Researcher: The target is a DUF1844 domain-containing protein from Planctomycetota, possibly one domain of a longer chain. The binder is a nanobody, and residues are numbered straight along each chain as shown.
Target sequence: MPATIQAPLDMVESIAAMRLPPKADGYLQNLMDRNNEGDLTEQEREELEALVEISETIALLRSQALDLLGRRP
Starting nanobody: QVQLQESGGGLVQAGGSLRLSCAASGRTSSLIAMGWFRQAPGKEREFVAAILLRAGITNYADSVKGRFTISRDNAKNTVYLQMNSLKPEDTAVYYCAASKGIRPGGSADYWGQGTQVTVSS

Structure prediction before any mutation:
């Protein structure tokens, strides 16, 4: 059985509310739109890959927190 | 390796709606993004819509913005394309696509076999 710990409810709720900061989210959206047009430099493509990885990591943590709170569909 | 299976295509009158589905099977945990491309006879394949599977961030070709919506159900490893206000110009074979990373020009690592959508005027 996996080990578990107790955690404060407000900590779990904070993780469930995590998002990319607005400026990073906006840049990510801009890079994704321009990627569809084939309009990225190599450096911009590397930045896109990094932002996607960060965004996906945050989304995974948020999903786990929501499951613990019983708030996922 | 990942297998993609599209469904939901068909014939519909202009102004109508269809919902496409794409179920992924195999080593799906490596996938970062899924989406849709389409190809009309005599034309090049073009990007339609994509979604980041965990983050839920979506993006669309200009020609379908406001009419099409991509969504996902990660529990079923399935993405959907809700197509509203269909036009004869939307007639094409629609391909589900999936990737393990972000690819230049919105290309993909895995492709489905395609499903025909025909919009009559």
């Amino acid at each position: 059985m996996p080990a578990t710990i107790q955690a404060p409810l407000d900590m779990v709720e904070s993780i469930a509310a995590m998002r990319l900061p607005p400026k990073a989210d906006g840049y990510l959206q801009n890079l994704m739109d321009r990627n569809n047009e084939g309009d990225l430099t190599e450096q911009e493509r590397e930045e896109l890959e990094a932002l996607v990885e960060i965004s996906e990591t945050i989304a995974l943590l948020r999903s786990q927190a929501l499951d613990l709170l019983g708030r996922r569909p | 390796q990942v297998q993609l299976q599209e469904s939901g295509g068909g014939l519909v009158q202009a102004g109508g709606s269809l919902r496409l589905s794409c179920a992924a099977s195999g080593r799906t945990s490596s996938l970062i993004a899924m989406g849709w491309f389409r190809q009309a006879p005599g034309k090049e394949r073009e990007f339609v819509a994509a979604i980041l599977l965990r983050a839920g961030i979506t993006n669309y070709a200009d020609s379908v913005k406001g009419r099409f919506t991509i969504s996902r159900d990660n529990a079923k490893n399935t993405v959907y394309l809700q197509m509203n206000s269909l036009k004869p110009e939307d007639t094409a074979v629609y391909y589900c696509a999936a990737s393990k990373g972000i690819r230049p020009g919105g290309s993909a690592d895995y492709w489905g076999q395609g499903t025909q959508v025909t919009v009559s005027s």
What does the binding site look like?

Modeller: It is mostly helical, with acidic, greasy and polar residues side by side. The nanobody's second binding loop (CDR2) and third (CDR3) do most of the touching. In CDR2, Leu52 lies on the target's Met32 and Val52, and Arg54 pairs with Glu56. In CDR3, Ile102 covers Leu48 and Val52. Structures and verdicts alike are computed; nothing here has been measured at the bench.

Researcher: The first candidate carries four replacements: L52R and A55S in CDR2, I102S and P104L in CDR3. Weaker or stronger?

Modeller: Weaker, by prediction, so the starting design remains the current lead. Before the change, Leu52 and Ile102 make the greasy contacts, Ala55 sits on Ser55 with a backbone hydrogen bond to Glu56, and Pro104 only grazes Asn35. The variant can't be placed reliably, so there are no new contacts to compare. Putting charged Arg and polar Ser where greasy residues sat may contribute, but the four can't be separated.

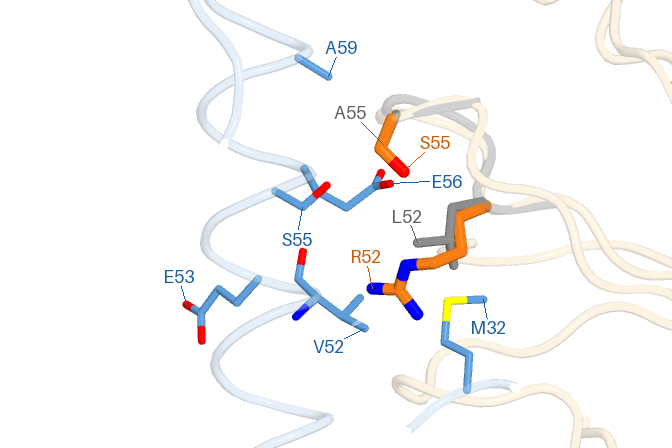
L52R and A55S, with the old side chains in gray, the new ones in orange and the target's Met32, Val52, Glu53, Ser55, Glu56 and Ala59 in blue, laid onto the earlier design's pose. These views use one predicted model apiece and draw its polar contacts as dashes; the description keeps to bonds found in a majority of the models.

Researcher: Next is I57R, in CDR2. Which way does predicted binding move?

Modeller: Upward, by a large margin, and Arg57 joins the current lead. Ile57 touches only Leu28. Arg57 still covers Leu28, adds Gln29 and Met32, hydrogen-bonds to Gln29 and forms a salt bridge with Asp25. The likely reason is charge: a basic side chain suits an acidic neighbor. Nearby, Arg54 gains contact with Leu60, while Ala55 loses its contact with Ser55.

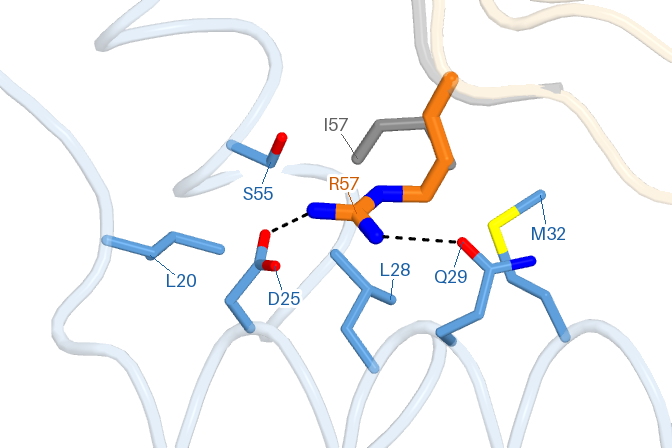
I57R beside the target's Leu20, Asp25, Leu28, Gln29, Met32 and Ser55.

Researcher: Does A55V, also in CDR2, compromise recognition of the target?

Modeller: Yes, severely, according to the model, and Ala55 stays. Ala55 has a backbone hydrogen bond to Glu56. Val55 loses it, though it touches Ser55, Glu56 and Ala59. Arg54 trades its own backbone bond to Glu56 for a salt bridge with the same residue. Val's extra size probably disturbs a close fit here, at a cost the new contacts don't repay.

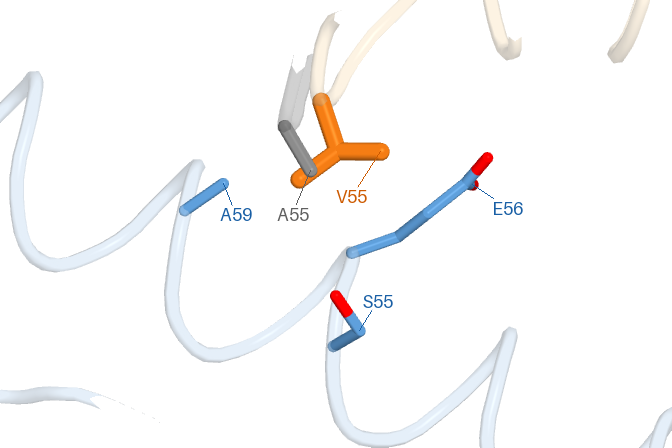
A55V beside the target's Ser55, Glu56 and Ala59.

Researcher: Could N59T, near the end of CDR2, boost binding?

Modeller: Yes, it is expected to, by a plain margin, and Thr59 enters the current lead. In that lead, Asn59 rests on Met32 and hydrogen-bonds to Asn36. Thr59 keeps both contacts and adds a hydrogen bond to Asp33. A small polar side chain seems to suit this spot.

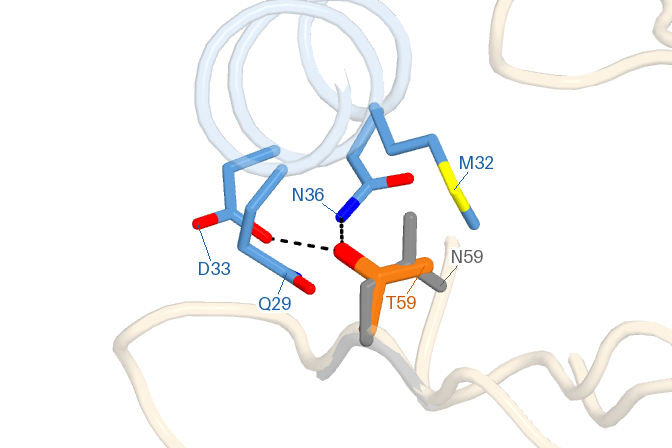
N59T beside the target's Gln29, Met32, Asp33 and Asn36.

Researcher: Tell me whether T59W affects how the binder binds the target.

Modeller: It seems to: predicted binding weakens greatly, and Thr59 stays. Trp59 still lies on Met32 and hydrogen-bonds to Asn36, but the bond to Asp33 is gone. Trp is far larger than Thr, and that bulk is probably hard to fit here.

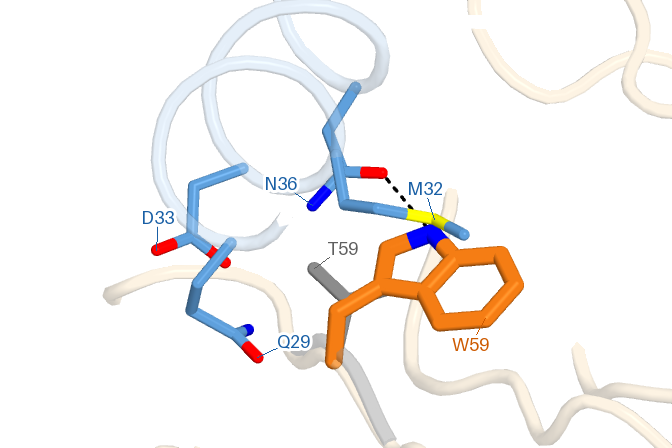
T59W beside the target's Gln29, Met32, Asp33 and Asn36.

Researcher: Back to position 57. Does the R57E variant lose affinity for the target?

Modeller: Yes, a great deal of it is predicted to go, so Arg57 stays. The salt bridge to Asp25, the hydrogen bond to Gln29 and the contacts with Leu28 and Gln29 all disappear, leaving Glu57 against Met32. The whole pose shifts, and Arg54 loses Leu60. Glu57 now sits near Asp25, and repulsion between two negative charges is the likely cause.

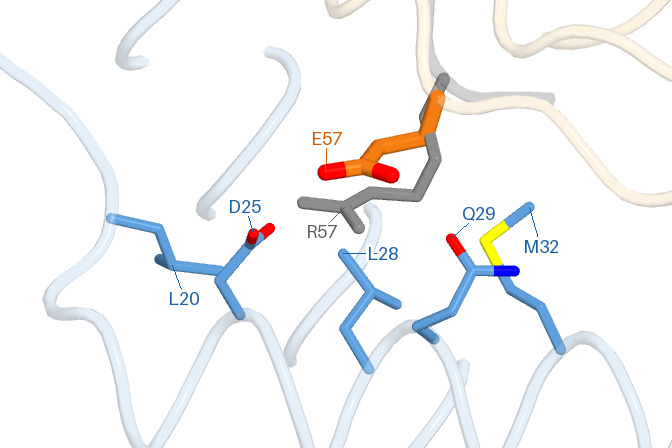
R57E beside the target's Leu20, Asp25, Leu28, Gln29 and Met32.

Researcher: The next candidate combines L52F, R54K and T59N in CDR2 with R103E in CDR3. Weaker or stronger?

Modeller: Much weaker, by prediction, and the current lead is unchanged. It has Leu52 on Met32 and Val52, Arg54 against Glu56 and Leu60, Thr59 bonded to Asp33 and Asn36, and a backbone hydrogen bond from residue 103 to Asn35. The variant has no trustworthy placement, so its contacts explain nothing. T59N does undo a replacement that helped on its own, but the blame can't be divided.

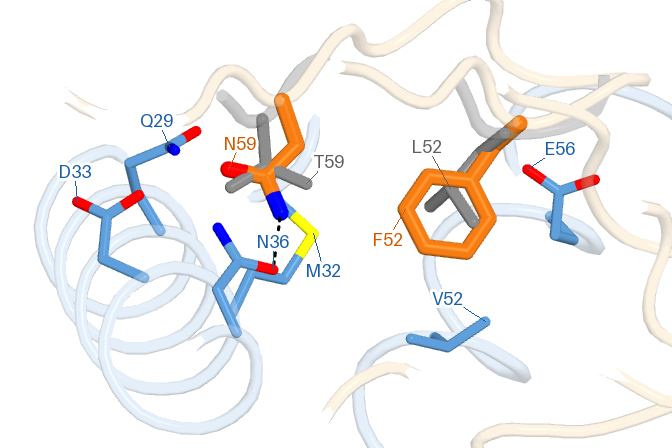
T59N and L52F beside the target's Gln29, Met32, Asp33, Asn36, Val52 and Glu56.

Researcher: Now A55K, R57M and T58Q in CDR2, with R103Y in CDR3. Which direction?

Modeller: Sharply downward, the model suggests, and none of the four is kept. In the current lead, residues 55, 58 and 103 each make a backbone hydrogen bond, to Glu56, Gln29 and Asn35 respectively, while Arg57 pairs with Asp25. The variant's pose is too uncertain to show which of these survive. Uncharged Met57 can't form a salt bridge with Asp25, which may be part of the loss.

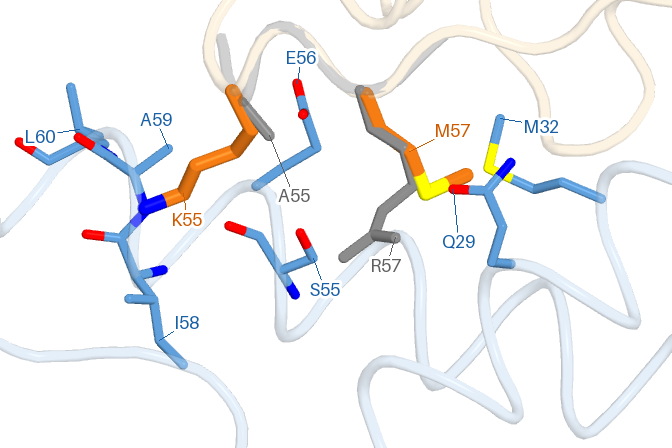
R57M and A55K beside the target's Gln29, Met32, Ser55, Glu56, Ile58, Ala59 and Leu60, laid onto the earlier design's pose.

Researcher: Does the set R57I, T59N, I102P and R103L, spanning CDR2 and CDR3, compromise recognition?

Modeller: Yes, heavily, by prediction, and the current lead stands. Again the model settles on no dependable pose. Two of the four, R57I and T59N, restore starting residues that were weaker when compared singly. Ile57 also has no charge to offer Asp25. What I102P and R103L contribute can't be read from this result.

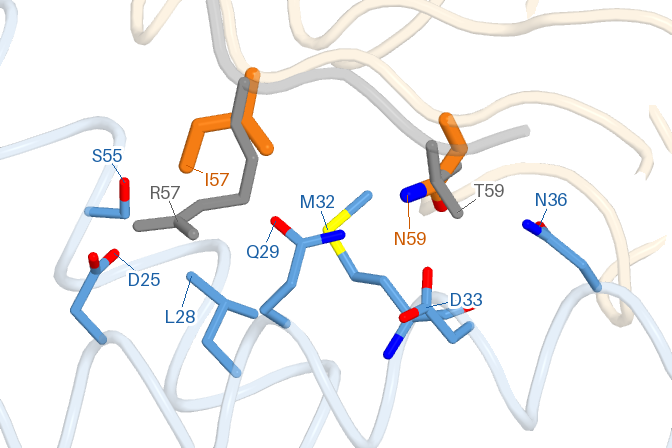
R57I and T59N beside the target's Asp25, Leu28, Gln29, Met32, Asp33, Asn36 and Ser55.

Researcher: Could T59R alone boost binding?

Modeller: No, it likely reduces binding by a wide margin, so Thr59 stays. Arg59 lies on Met32 and Asn36 and keeps the hydrogen bond to Asn36, but loses the one to Asp33. As with Trp, size is the probable problem: a long side chain replaces a compact one.

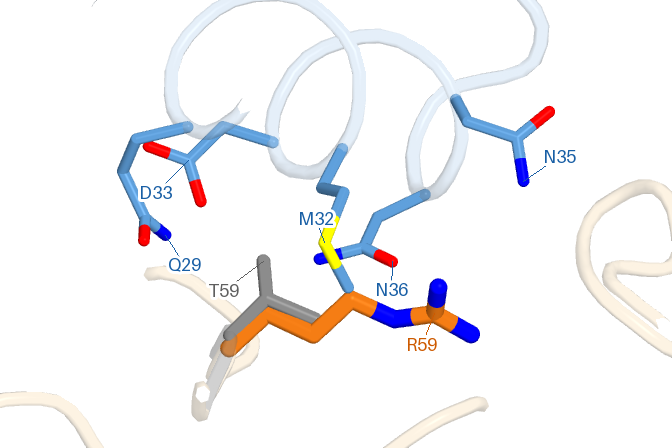
T59R beside the target's Gln29, Met32, Asp33, Asn35 and Asn36.

Researcher: Tell me whether R54Y, R57I and T59N in CDR2, plus G105P in CDR3, affect binding together.

Modeller: They seem to: predicted binding falls far below the current lead, which is retained. There, Gly105 shares a backbone-to-backbone hydrogen bond with Asn35, and Arg54 covers Glu56 and Leu60. The variant isn't placed with any certainty. Losing Arg57's charge beside Asp25 is a plausible contributor, not an isolated one.

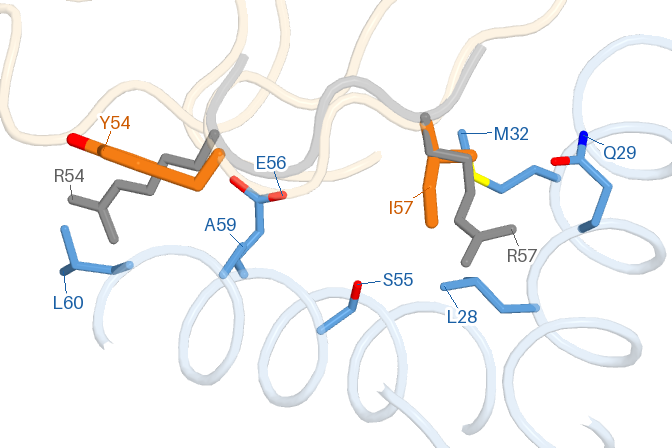
R57I and R54Y beside the target's Leu28, Gln29, Met32, Ser55, Glu56, Ala59 and Leu60.

Researcher: Does R54N, in CDR2, lose affinity for the target?

Modeller: No, affinity is predicted to hold about level, and without a gain Arg54 stays in the lead. Asn54 keeps the backbone hydrogen bond to Glu56 and the contacts with Glu56 and Leu60, and its side chain adds a hydrogen bond to Glu56. Both residues are polar enough to sit beside that acid, which may be why they are interchangeable.

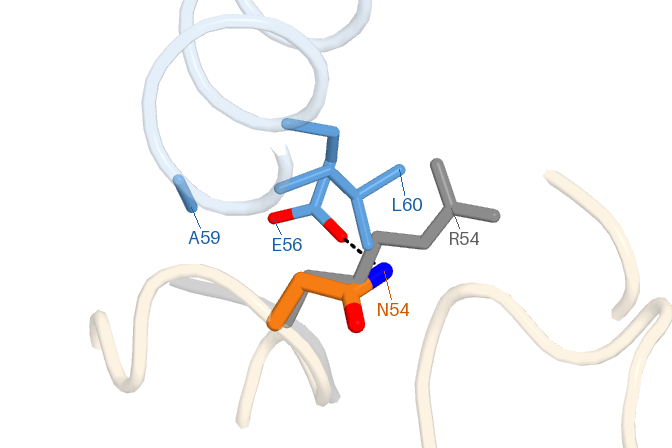
R54N beside the target's Glu56, Ala59 and Leu60.

Researcher: Weaker or stronger: the binder with R57K?

Modeller: Neither, by prediction, so the current lead keeps Arg57. Lys57 reproduces every contact: the salt bridge with Asp25, the hydrogen bond to Gln29, and the packing against Leu28, Gln29 and Met32. Both side chains are long and positively charged, which probably explains the tie.

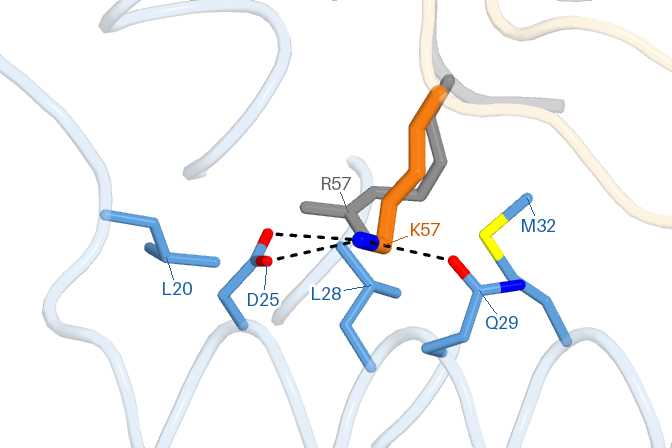
R57K beside the target's Leu20, Asp25, Leu28, Gln29 and Met32.

Researcher: Next, A55S and T59N in CDR2 with R103L and P104L in CDR3. Which direction?

Modeller: Downward, by a plain margin in the model, and none is carried forward. Ser55 keeps the backbone bond to Glu56 and adds one from its side chain, and Leu52 gains contact with Glu56. Leu104 still lies on the target's Arg45, as Pro104 does. But Asn59 swaps its bonds to Asp33 and Asn36 for one to the backbone of Met32, and Leu103 loses its backbone bond to Asn35. Those lost polar contacts may outweigh the gains.

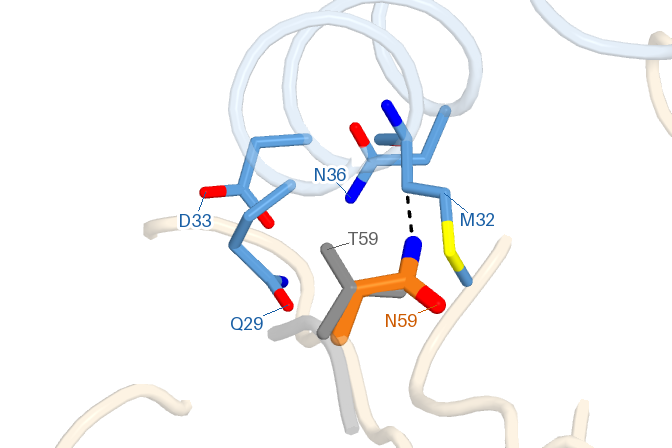
T59N beside the target's Gln29, Met32, Asp33 and Asn36.

Researcher: Does the combination I32Y in the first binding loop (CDR1), R54E and T59V in CDR2, and I102L in CDR3 compromise recognition?

Modeller: Yes, to a large degree, by prediction, and the current lead holds. In it, Ile32 has only slight contact with Val52 and Glu56, while Ile102 covers Leu48 and Val52. The variant's placement is unreliable. R54E would bring a negative charge toward Glu56, a possible factor among four.

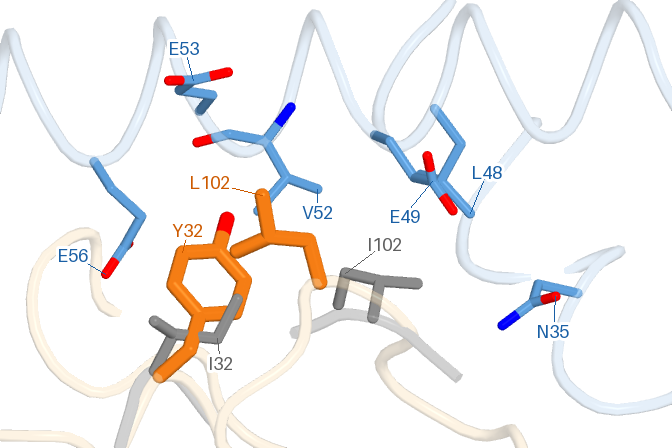
I102L and I32Y beside the target's Asn35, Leu48, Glu49, Val52, Glu53 and Glu56, laid onto the earlier design's pose.

Researcher: Could I32R in CDR1, together with I102P, R103L and P104K in CDR3, boost binding?

Modeller: Yes, it likely does, by a plain margin, and all four enter the current lead. Arg32 forms a salt bridge with Glu53 and lies against Glu56. Pro102 keeps Leu48 and Val52 and adds Glu49. Leu103 retains the backbone hydrogen bond to Asn35, whereas Lys104 gives up Arg45 and just brushes Asn35. Arg32's charge beside acidic residues is an attractive explanation, but the credit belongs to the set.

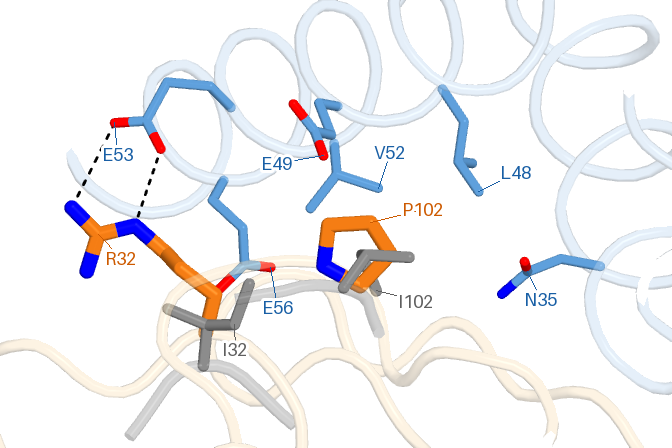
I102P and I32R beside the target's Asn35, Leu48, Glu49, Val52, Glu53 and Glu56.

Researcher: Tell me whether L103N, in CDR3, affects how the binder binds.

Modeller: It seems to: predicted binding weakens greatly, and Leu103 stays. Asn103 keeps the backbone bond to Asn35, so its own contacts don't explain the drop. What does change is Arg32, which loses both Glu53 and Glu56. How a replacement at 103 leads to that isn't clear from the contacts.

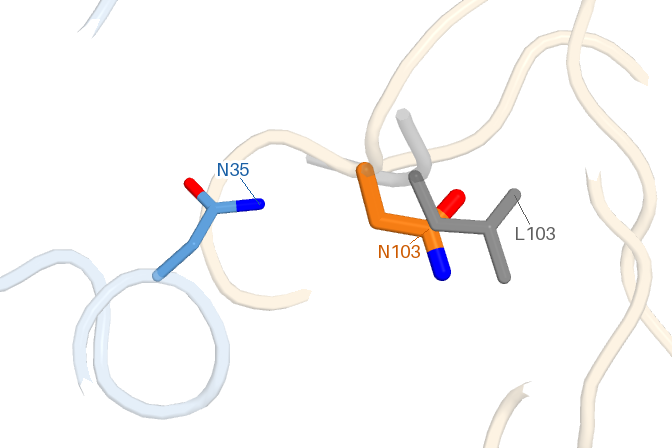
L103N beside the target's Asn35.

Researcher: With the lead now changed elsewhere, does R57K lose affinity?

Modeller: No, affinity is predicted to be preserved, with no gain, so Arg57 remains. Lys57 again matches its contacts with Asp25, Leu28, Gln29 and Met32. The positive charge appears to matter more than which of the two residues carries it.

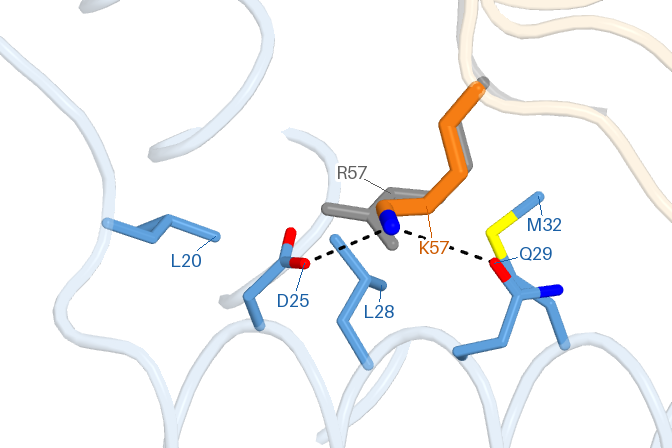
R57K, in the updated lead, beside the target's Leu20, Asp25, Leu28, Gln29 and Met32.

Researcher: So which design finishes best?

Modeller: The lead with I32R, I57R, N59T, I102P, R103L and P104K. It is predicted to bind far better than the starting nanobody, and its interface is modelled with confidence.
Final nanobody: QVQLQESGGGLVQAGGSLRLSCAASGRTSSLRAMGWFRQAPGKEREFVAAILLRAGRTTYADSVKGRFTISRDNAKNTVYLQMNSLKPEDTAVYYCAASKGPLKGGSADYWGQGTQVTVSS

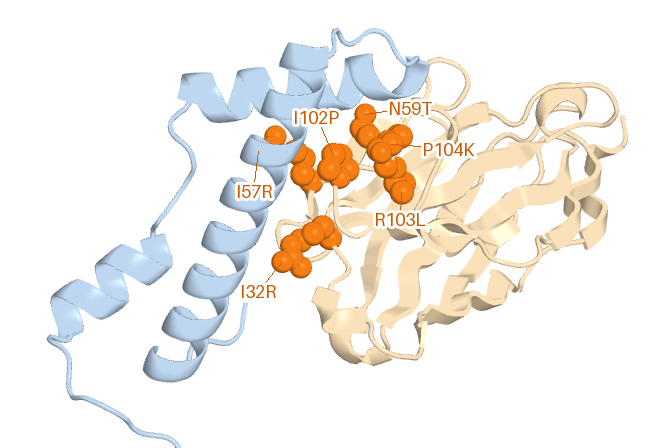
The whole final complex, with the target in pale blue, the binder in pale orange and the side chains that differ from the start as orange spheres.

Researcher: What does this target want from a binder?

Modeller: The predictions favor a long, positively charged side chain at 57, where Arg and Lys do equally well beside Asp25; Glu is the one to avoid, and Ile is much poorer than Arg. Position 59 favors compact, polar Thr, with Asn a step behind and bulky Trp or Arg far worse. Position 55 favors small Ala over Val; Ser and Lys appear only in losing combinations, so they remain unresolved.

Position 54 accepts Arg or Asn beside Glu56. At 52, greasy Leu on Met32 and Val52 is worth keeping, though its alternatives were never tested alone. Arg32 facing Glu53, and Pro102 on Leu48, Glu49 and Val52, look useful, but they arrived together with Leu103 and Lys104, and Pro102 also features in a losing set. At 103, Leu is strongly favored over Asn in the final setting, for reasons the contacts leave open.